# Designing a nanobody against a Comamonas ABM domain-containing protein

The target is an ABM domain-containing protein from Comamonas.

Target sequence: MVCSAHPRRPGLTEPLNLIVTLQPRAGCLPDVVSTLTTLAQASRQEAGCLRYDVAVGKELVYLFEAWTDRQALAAHEKEAHFVLGVAALNRLCESQRVEFVEWQGPG

Starting nanobody, numbered sequentially along the chain: QVQLVESGGGLVQAGGSLRLSCAVSGRTFGVNFTGWFRQAPGKEREFVAGIDWWDGKTYVADSAKGRFTISRDNAKNSVYLQMDSLKPEDTALYYCAAVRYFGGFSPDVPSEYDYWGQGTQVTVSS

Every structure and binding outcome here is a computed prediction, and none has been measured experimentally.

## The CDR loops and the target surface

Candidate 1, W53Y + Y101N, scores below the starting design. It changes one aromatic residue in CDR2 and removes another from CDR3. Neither nanobody is placed reliably on the target, so contacts cannot explain the drop. The start remains the running best.

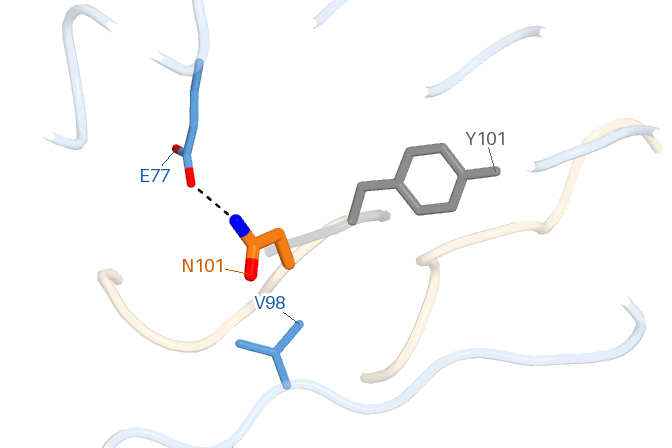
Y101N near target Glu77 and Val98, with the old binder overlaid on the new pose; in all close-ups the old side chain is gray, the new one orange and the target's residues blue. Each close-up shows one of several predicted models, with close polar atoms joined by dashes; the discussion ignores those that don't recur across predictions.

Candidate 2 makes the CDR3 mutation F102L and scores above the start, becoming the running best. A defined complex now emerges. Leu102 rests against target Arg97 and Glu99, while its backbone hydrogen-bonds to the backbones of target Val98 and Phe100. This resembles pairing along a β-strand edge, and the smaller leucine may let the two chains approach more easily.

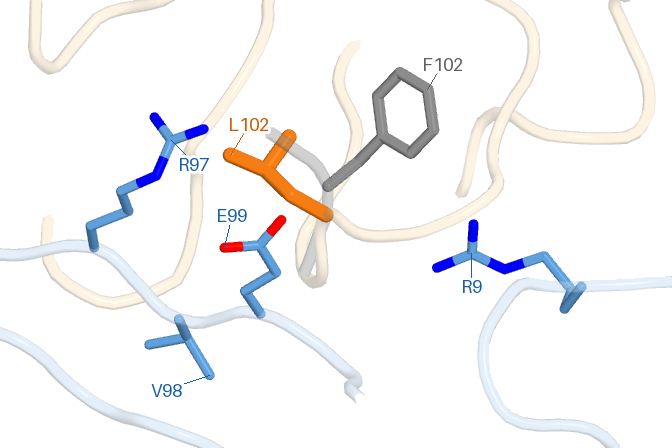
F102L with target Arg9, Arg97, Val98 and Glu99.

With G30F in CDR1, candidate 3 scores above the running best and replaces it. Gly30 has no consistent partner, whereas Phe30 lies against Phe82 and Val86 on a target helix, plausibly burying hydrophobic surface. Its neighbor Phe29 leaves target Val20 and Val98, reaches Asn90 and gains a backbone hydrogen bond to Gln96. Binder Phe105 also meets target Arg9, while binder Asn32 loses touch with Arg97.

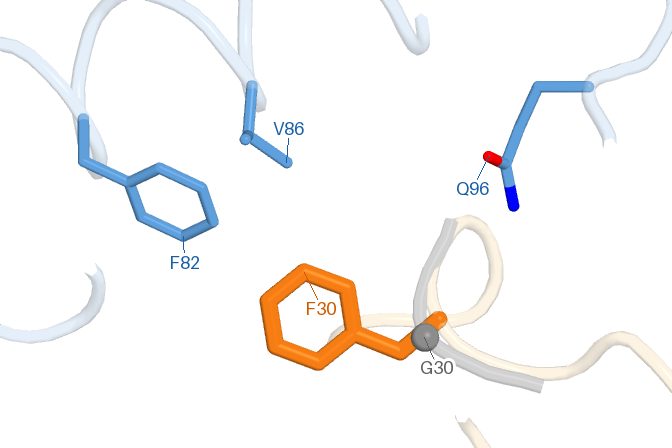
G30F with target Phe82, Val86 and Gln96.

## CDR2 and CDR3 against the strands and N-terminal loop

Candidate 4, W54Y + R100T + Y101V, scores far below the running best. The binding mode becomes uncertain. Before mutation, Trp54 covers target Thr21, Gln23 and Ser95 to Arg97, and binder Arg100 forms a salt bridge with target Glu77. Tyr101 hydrogen-bonds to that same glutamate and nestles among target Leu18, Leu73, Val98 and Phe100. Threonine lacks the charge and valine the reach for these roles, but the blame cannot be divided among the mutations.

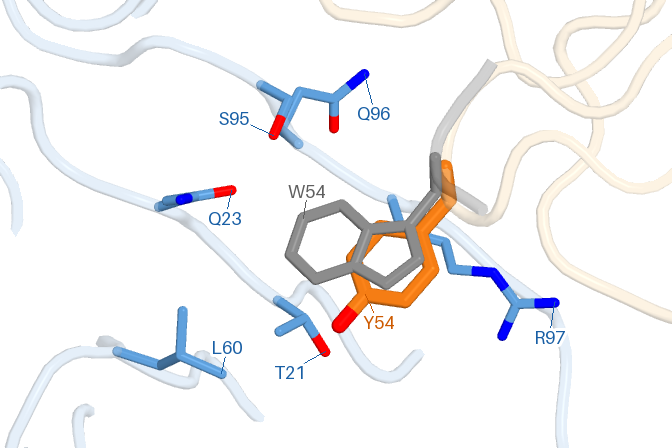
W54Y, overlaid on the earlier pose, with target Thr21, Gln23 and Ser95 to Arg97.

V99A alone puts candidate 5 far below the running best. Binder Val99 only grazes target Arg9, and alanine makes no lasting contact, although binder Glu112 now reaches that arginine. Such small changes do not explain the drop. Perhaps the branched side chain supports the shape of CDR3.

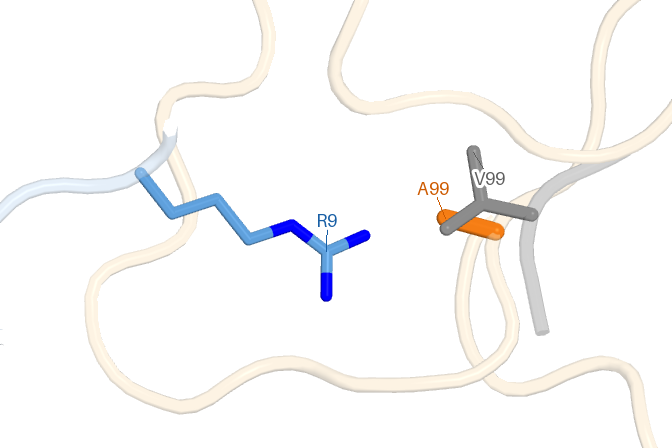
V99A with target Arg9.

Candidate 6 introduces Y101P + G103P and scores far below the running best. No dependable complex is predicted. Binder Tyr101 and Gly103 both use their backbones to hydrogen-bond with target Arg9. Proline restricts backbone angles and has no amide hydrogen to donate, so it may disrupt this arrangement, quite apart from removing the tyrosine ring.

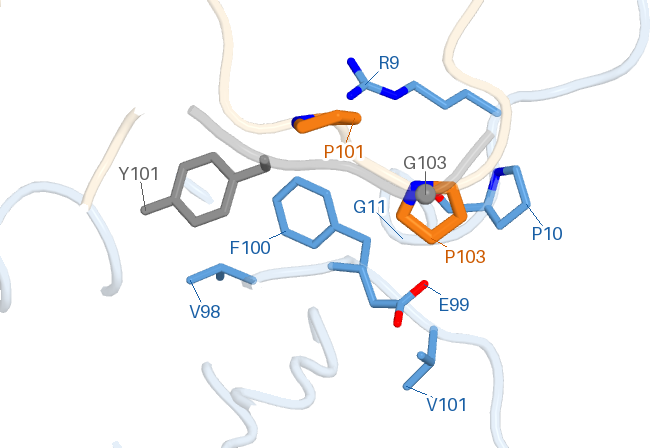
Y101P + G103P, overlaid on the earlier pose, with target Arg9 to Gly11 and Val98 to Val101.

## CDR1 and CDR3 along the strand edge

For candidate 7, F29K + N32Y, the score falls far below the running best. The nanobody no longer has a reliable placement. Phe29 had occupied a largely hydrophobic patch that includes target Leu22, Val86 and Leu89, and Asn32 had hydrogen-bonded to the backbone of target Val98. A charge in the patch or a bulky ring beside the strand could each be responsible.

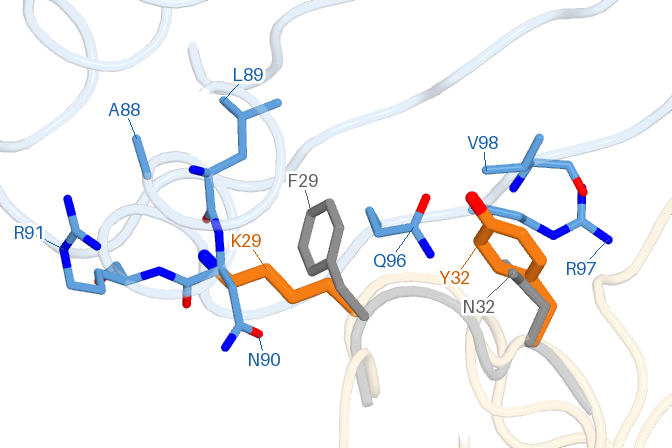
F29K + N32Y, overlaid on the earlier pose, with target Leu89, Asn90 and Gln96 to Val98.

Candidate 8, N32Q + L102Y, scores far below the running best. Gln32 preserves the hydrogen bond to target Val98 and adds contact with Arg97. Tyr102, however, lacks leucine's contact with target Glu99 and its backbone bond to Phe100, and binder Tyr101 withdraws from target Leu18 and Leu73. New polar links elsewhere, including a salt bridge from binder Glu112 to target Arg8, apparently do not compensate.

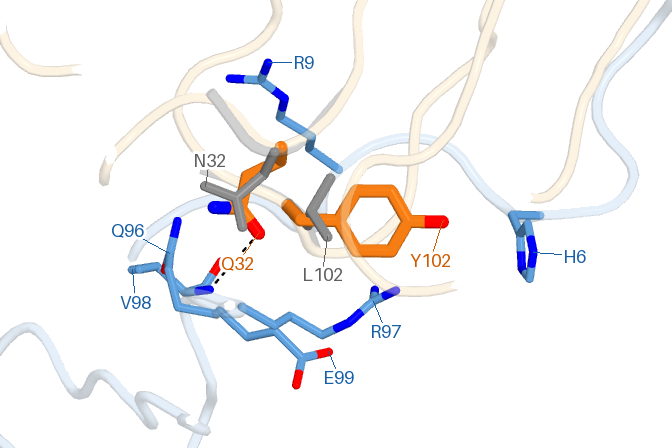
N32Q + L102Y with target Arg9 and Gln96 to Glu99.

Pairing the mutations N32Q + L102F, candidate 9 also lands far below the running best. Gln32 hydrogen-bonds to target Arg97 as well as Val98, and Phe102 retains contact with Arg97 and Glu99. Yet the backbone bond to target Phe100 is again missing, and binder Tyr101 loses target Leu73 and its bond to Arg9. A ring at 102 may unseat CDR3, consistent with candidate 2, although the shared glutamine could contribute in both double mutants.

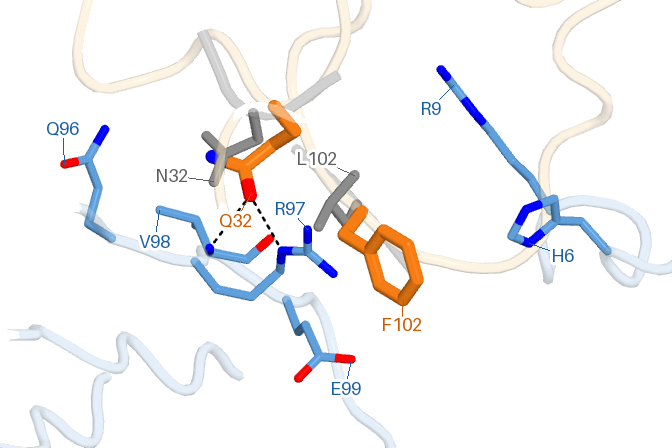
N32Q + L102F with target Arg9 and Gln96 to Glu99.

## Side chains around the binding face

Candidate 10 combines F30I + W54T + F105D and scores far below the running best. Its position on the target is unresolved. Each CDR gives up a ring: Phe30 from the target's helix, Trp54 from its strands and Phe105 from Arg9. Losing so much contact surface is a likely cause, though no mutation is isolated.

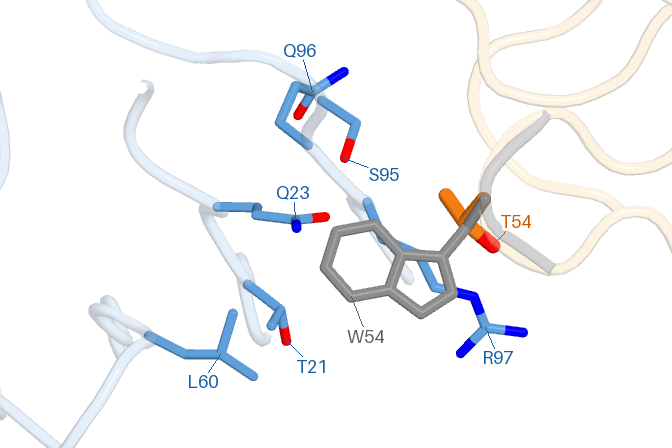
W54T, overlaid on the earlier pose, with target Thr21, Gln23 and Ser95 to Arg97.

G103D + F105A leaves candidate 11 far below the running best. Asp103 forms a salt bridge with target Arg70 and touches Phe100, but the backbone bond from position 103 to Arg9 is gone, and Ala105 has no stable partner. Binder Leu102 also loses target Arg97 and its backbone pairing with Val98. Here a new salt bridge seems poor payment for a disturbed CDR3.

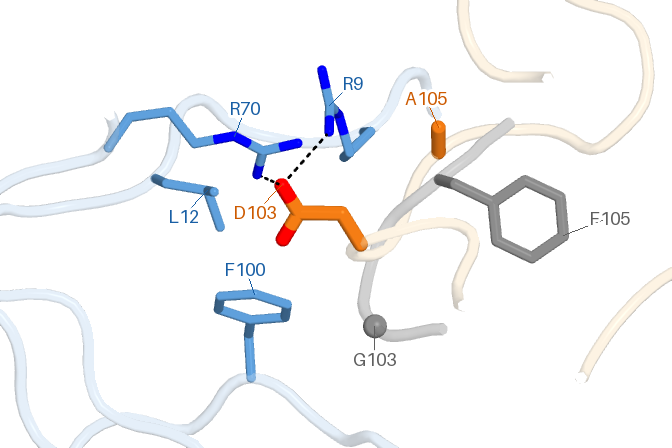
G103D + F105A, with the old binder overlaid on the new pose, near target Arg9, Leu12, Arg70 and Phe100.

Candidate 12 carries only N32D and scores far below the running best. The prediction no longer settles on a binding mode. Aspartate is nearly the size of asparagine, but it is charged and cannot normally donate a side-chain hydrogen bond. This suggests that binder Asn32 serves as a donor to the backbone carbonyl of target Val98.

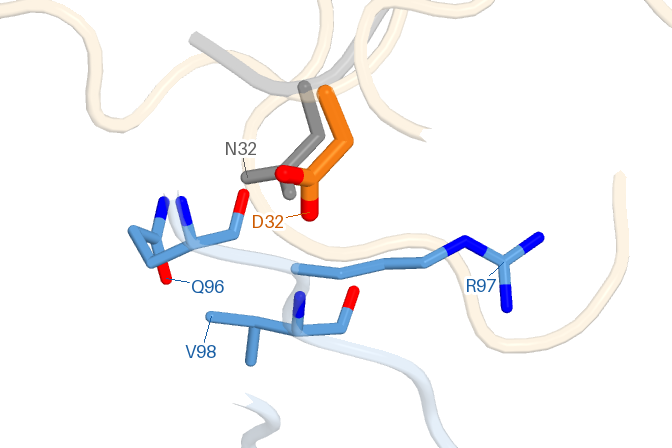
N32D, overlaid on the earlier pose, with target Gln96, Arg97 and Val98.

Candidate 13, T28R + W54F, scores above the running best and takes its place. Phe54 keeps most of tryptophan's footprint, exchanging target Gln23 for Leu60, while Arg28 only brushes target Asn90 and Gln96. Binder Asn32 gains a hydrogen bond to target Gln96 and contact with Val98, and binder Asp55 forms a salt bridge with Arg97. Phe29 and Phe30 lose target Asn90 and Val86, respectively. The smaller ring may let neighboring residues settle closer, but either mutation could supply the gain.

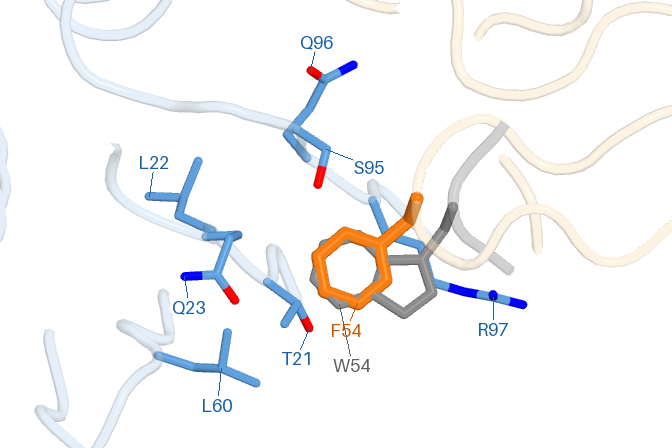
W54F with target Thr21, Gln23, Leu60 and Ser95 to Arg97.

## The patch between helix and strand

With F29S, candidate 14 scores below the running best. Serine keeps the backbone hydrogen bond to target Gln96 but gives up the ring's contacts with Leu22, Val86, Leu89 and Val98. Binder Asn32 also loses its bond to Gln96. A small polar side chain probably leaves this hydrophobic patch underfilled.

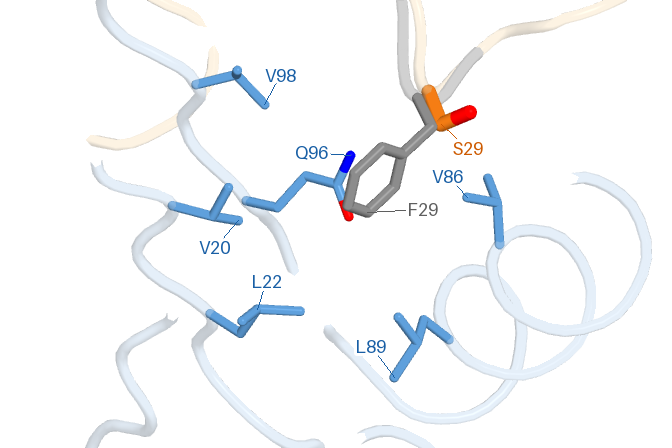
F29S with target Leu22, Val86, Leu89, Gln96 and Val98.

Candidate 15, F29M, scores about level with the running best, which keeps Phe29. Methionine holds on to target Val86, Leu89 and Gln96, including the backbone bond, and reaches Asn90 while losing Leu22 and Val98. Set beside serine, it suggests that nonpolar bulk matters here more than aromaticity.

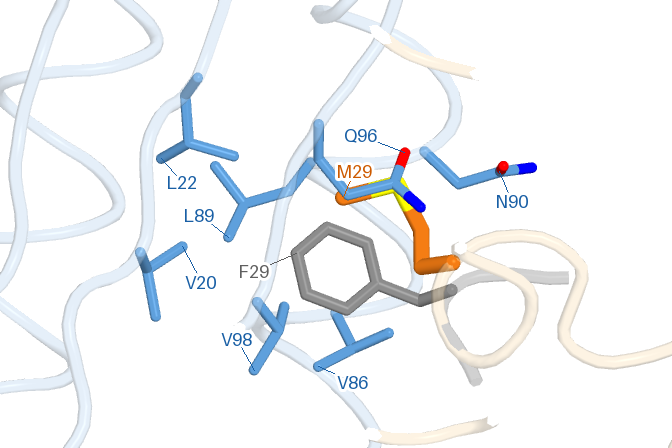
F29M with target Val86, Leu89, Asn90, Gln96 and Val98.

## The strand edge and its surroundings

The mutations N32Y + Y101I place candidate 16 far below the running best. No trustworthy placement remains. Tyr32 replaces the compact amide that bonded to target Gln96 and Val98. Ile101 is still hydrophobic but cannot reproduce tyrosine's hydrogen bond to target Glu77. Either change could undermine the interface.

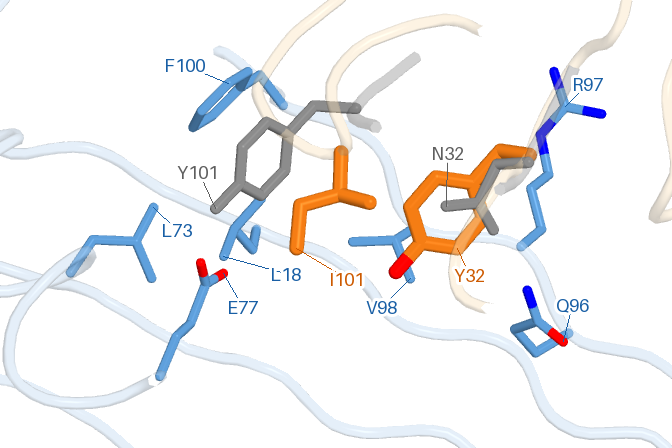
N32Y + Y101I, overlaid on the earlier pose, with target Leu18, Leu73, Glu77, Val98 and Phe100.

Candidate 17, D55N + G104F, scores above the running best and is carried forward. Asn55 surrenders the salt bridge to target Arg97 and now only skims it. Where Gly104 merely grazed target Pro10, Phe104 fits against Arg9, Gly11 and Leu12 on one side and Phe100, Val101 and Glu102 on the other. Binder Leu102 and Gly103 gain backbone hydrogen bonds to Arg9. The added buried surface is the likelier source of the gain, though the mutations are not tested separately.

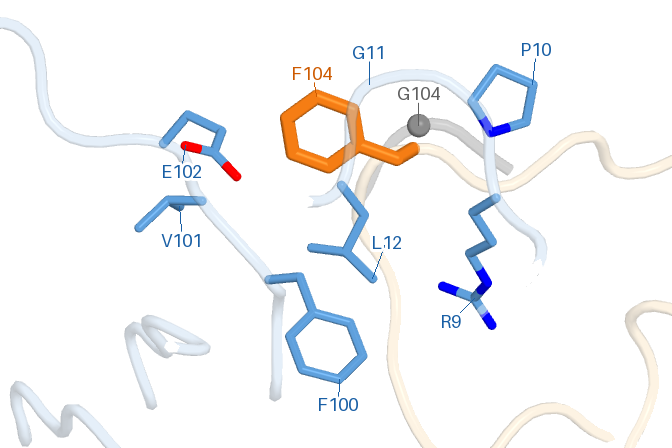
G104F with target Arg9 to Leu12 and Phe100 to Glu102.

Candidate 18 makes F54L + R100G and scores far below the running best. The nanobody shifts on the target. Leu54 retains target Ser95 to Arg97 but loses Thr21 and Leu60, and Gly100 cannot form the salt bridge to target Glu77. Binder Tyr101 leaves target Leu18, and both it and Leu102 lose their backbone bonds to Arg9. Weakening two separate supports may be what lets the binder slide.

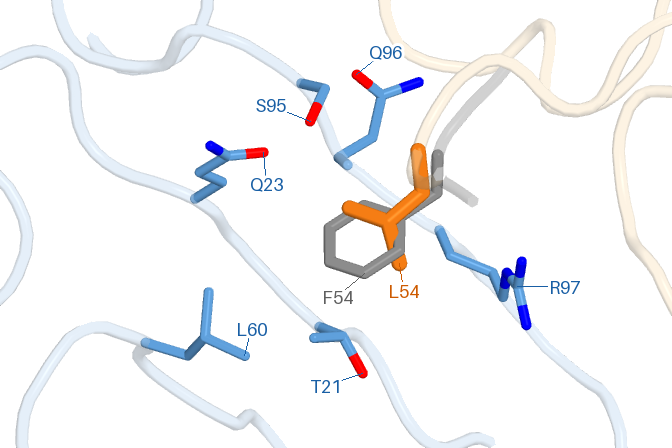
F54L with target Thr21, Leu60 and Ser95 to Arg97.

With F29Y + D52E + V99I, candidate 19 scores above the running best and succeeds it. Tyr29 trades target Leu22 and Leu89 for Phe82, keeping Val86, Val98 and the backbone bond to Gln96. Glu52 preserves aspartate's salt bridge with target Arg97, and Ile99, like valine, scarcely reaches Arg9. Binder Arg27 now contacts target Val83, while Phe30 and Tyr101 both gain close contact with Glu77. A better fit against the target's helices may explain the gain, which cannot be assigned to one mutation.

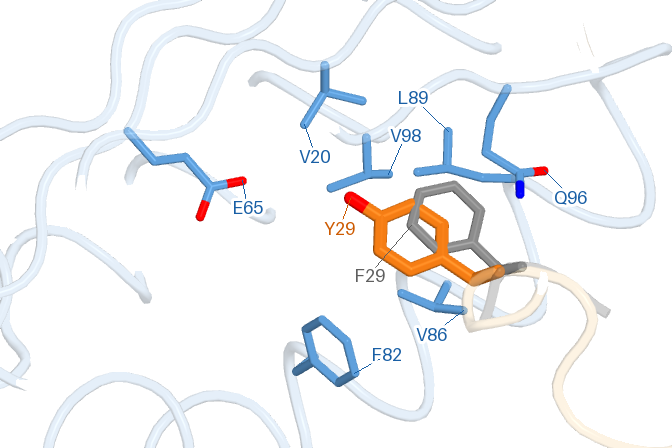
F29Y with target Phe82, Val86, Leu89, Gln96 and Val98.

## What the target asks of a binder

Candidate 19 is the best design overall, scoring far above the start with a confidently predicted interface. It carries T28R + F29Y + G30F + D52E + W54F + D55N + V99I + F102L + G104F.

Final sequence: QVQLVESGGGLVQAGGSLRLSCAVSGRRYFVNFTGWFRQAPGKEREFVAGIEWFNGKTYVADSAKGRFTISRDNAKNSVYLQMDSLKPEDTALYYCAAIRYLGFFSPDVPSEYDYWGQGTQVTVSS

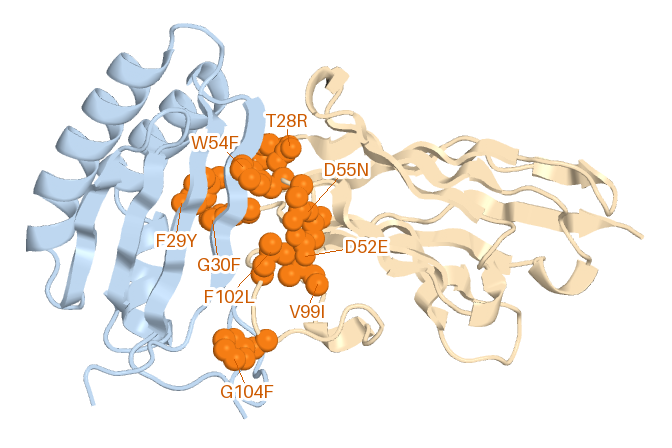
The final complex, with the target pale blue, the binder pale orange and side chains that differ from the start as orange spheres.

The predictions favor a binder that follows the target strand from Gln96 to Phe100. Binder position 32 suits asparagine, a compact hydrogen-bond donor, and position 102 suits leucine, whose backbone pairs with that strand. The backbone of binder residues 101 to 103 also engages target Arg9.

Around this core, the predictions favor large, mostly nonpolar side chains. Phenylalanine, methionine or tyrosine works at 29, with phenylalanine at 30, against the helix bearing target Phe82 and Val86. Phe54 covers the strands, Phe104 fits between the target's N-terminal loop and Phe100, and Phe105 rests on Arg9. Binder Tyr101 combines hydrophobic contact with a hydrogen bond to target Glu77. Salt bridges run from binder Arg100 to Glu77, from an acid at 52 to Arg97 and from Glu112 to Arg9, while the one at 55 appears dispensable.

Single mutations argue against aspartate at 32, serine at 29, glycine at 30, alanine at 99 and phenylalanine at 102. Less directly, combined mutations warn against replacing Tyr101, Arg100 or Gly103, enlarging residue 32, or removing the ring at 54. Extra polar contacts are not predicted to help when they come at the cost of CDR3's backbone pairing and hydrophobic fit.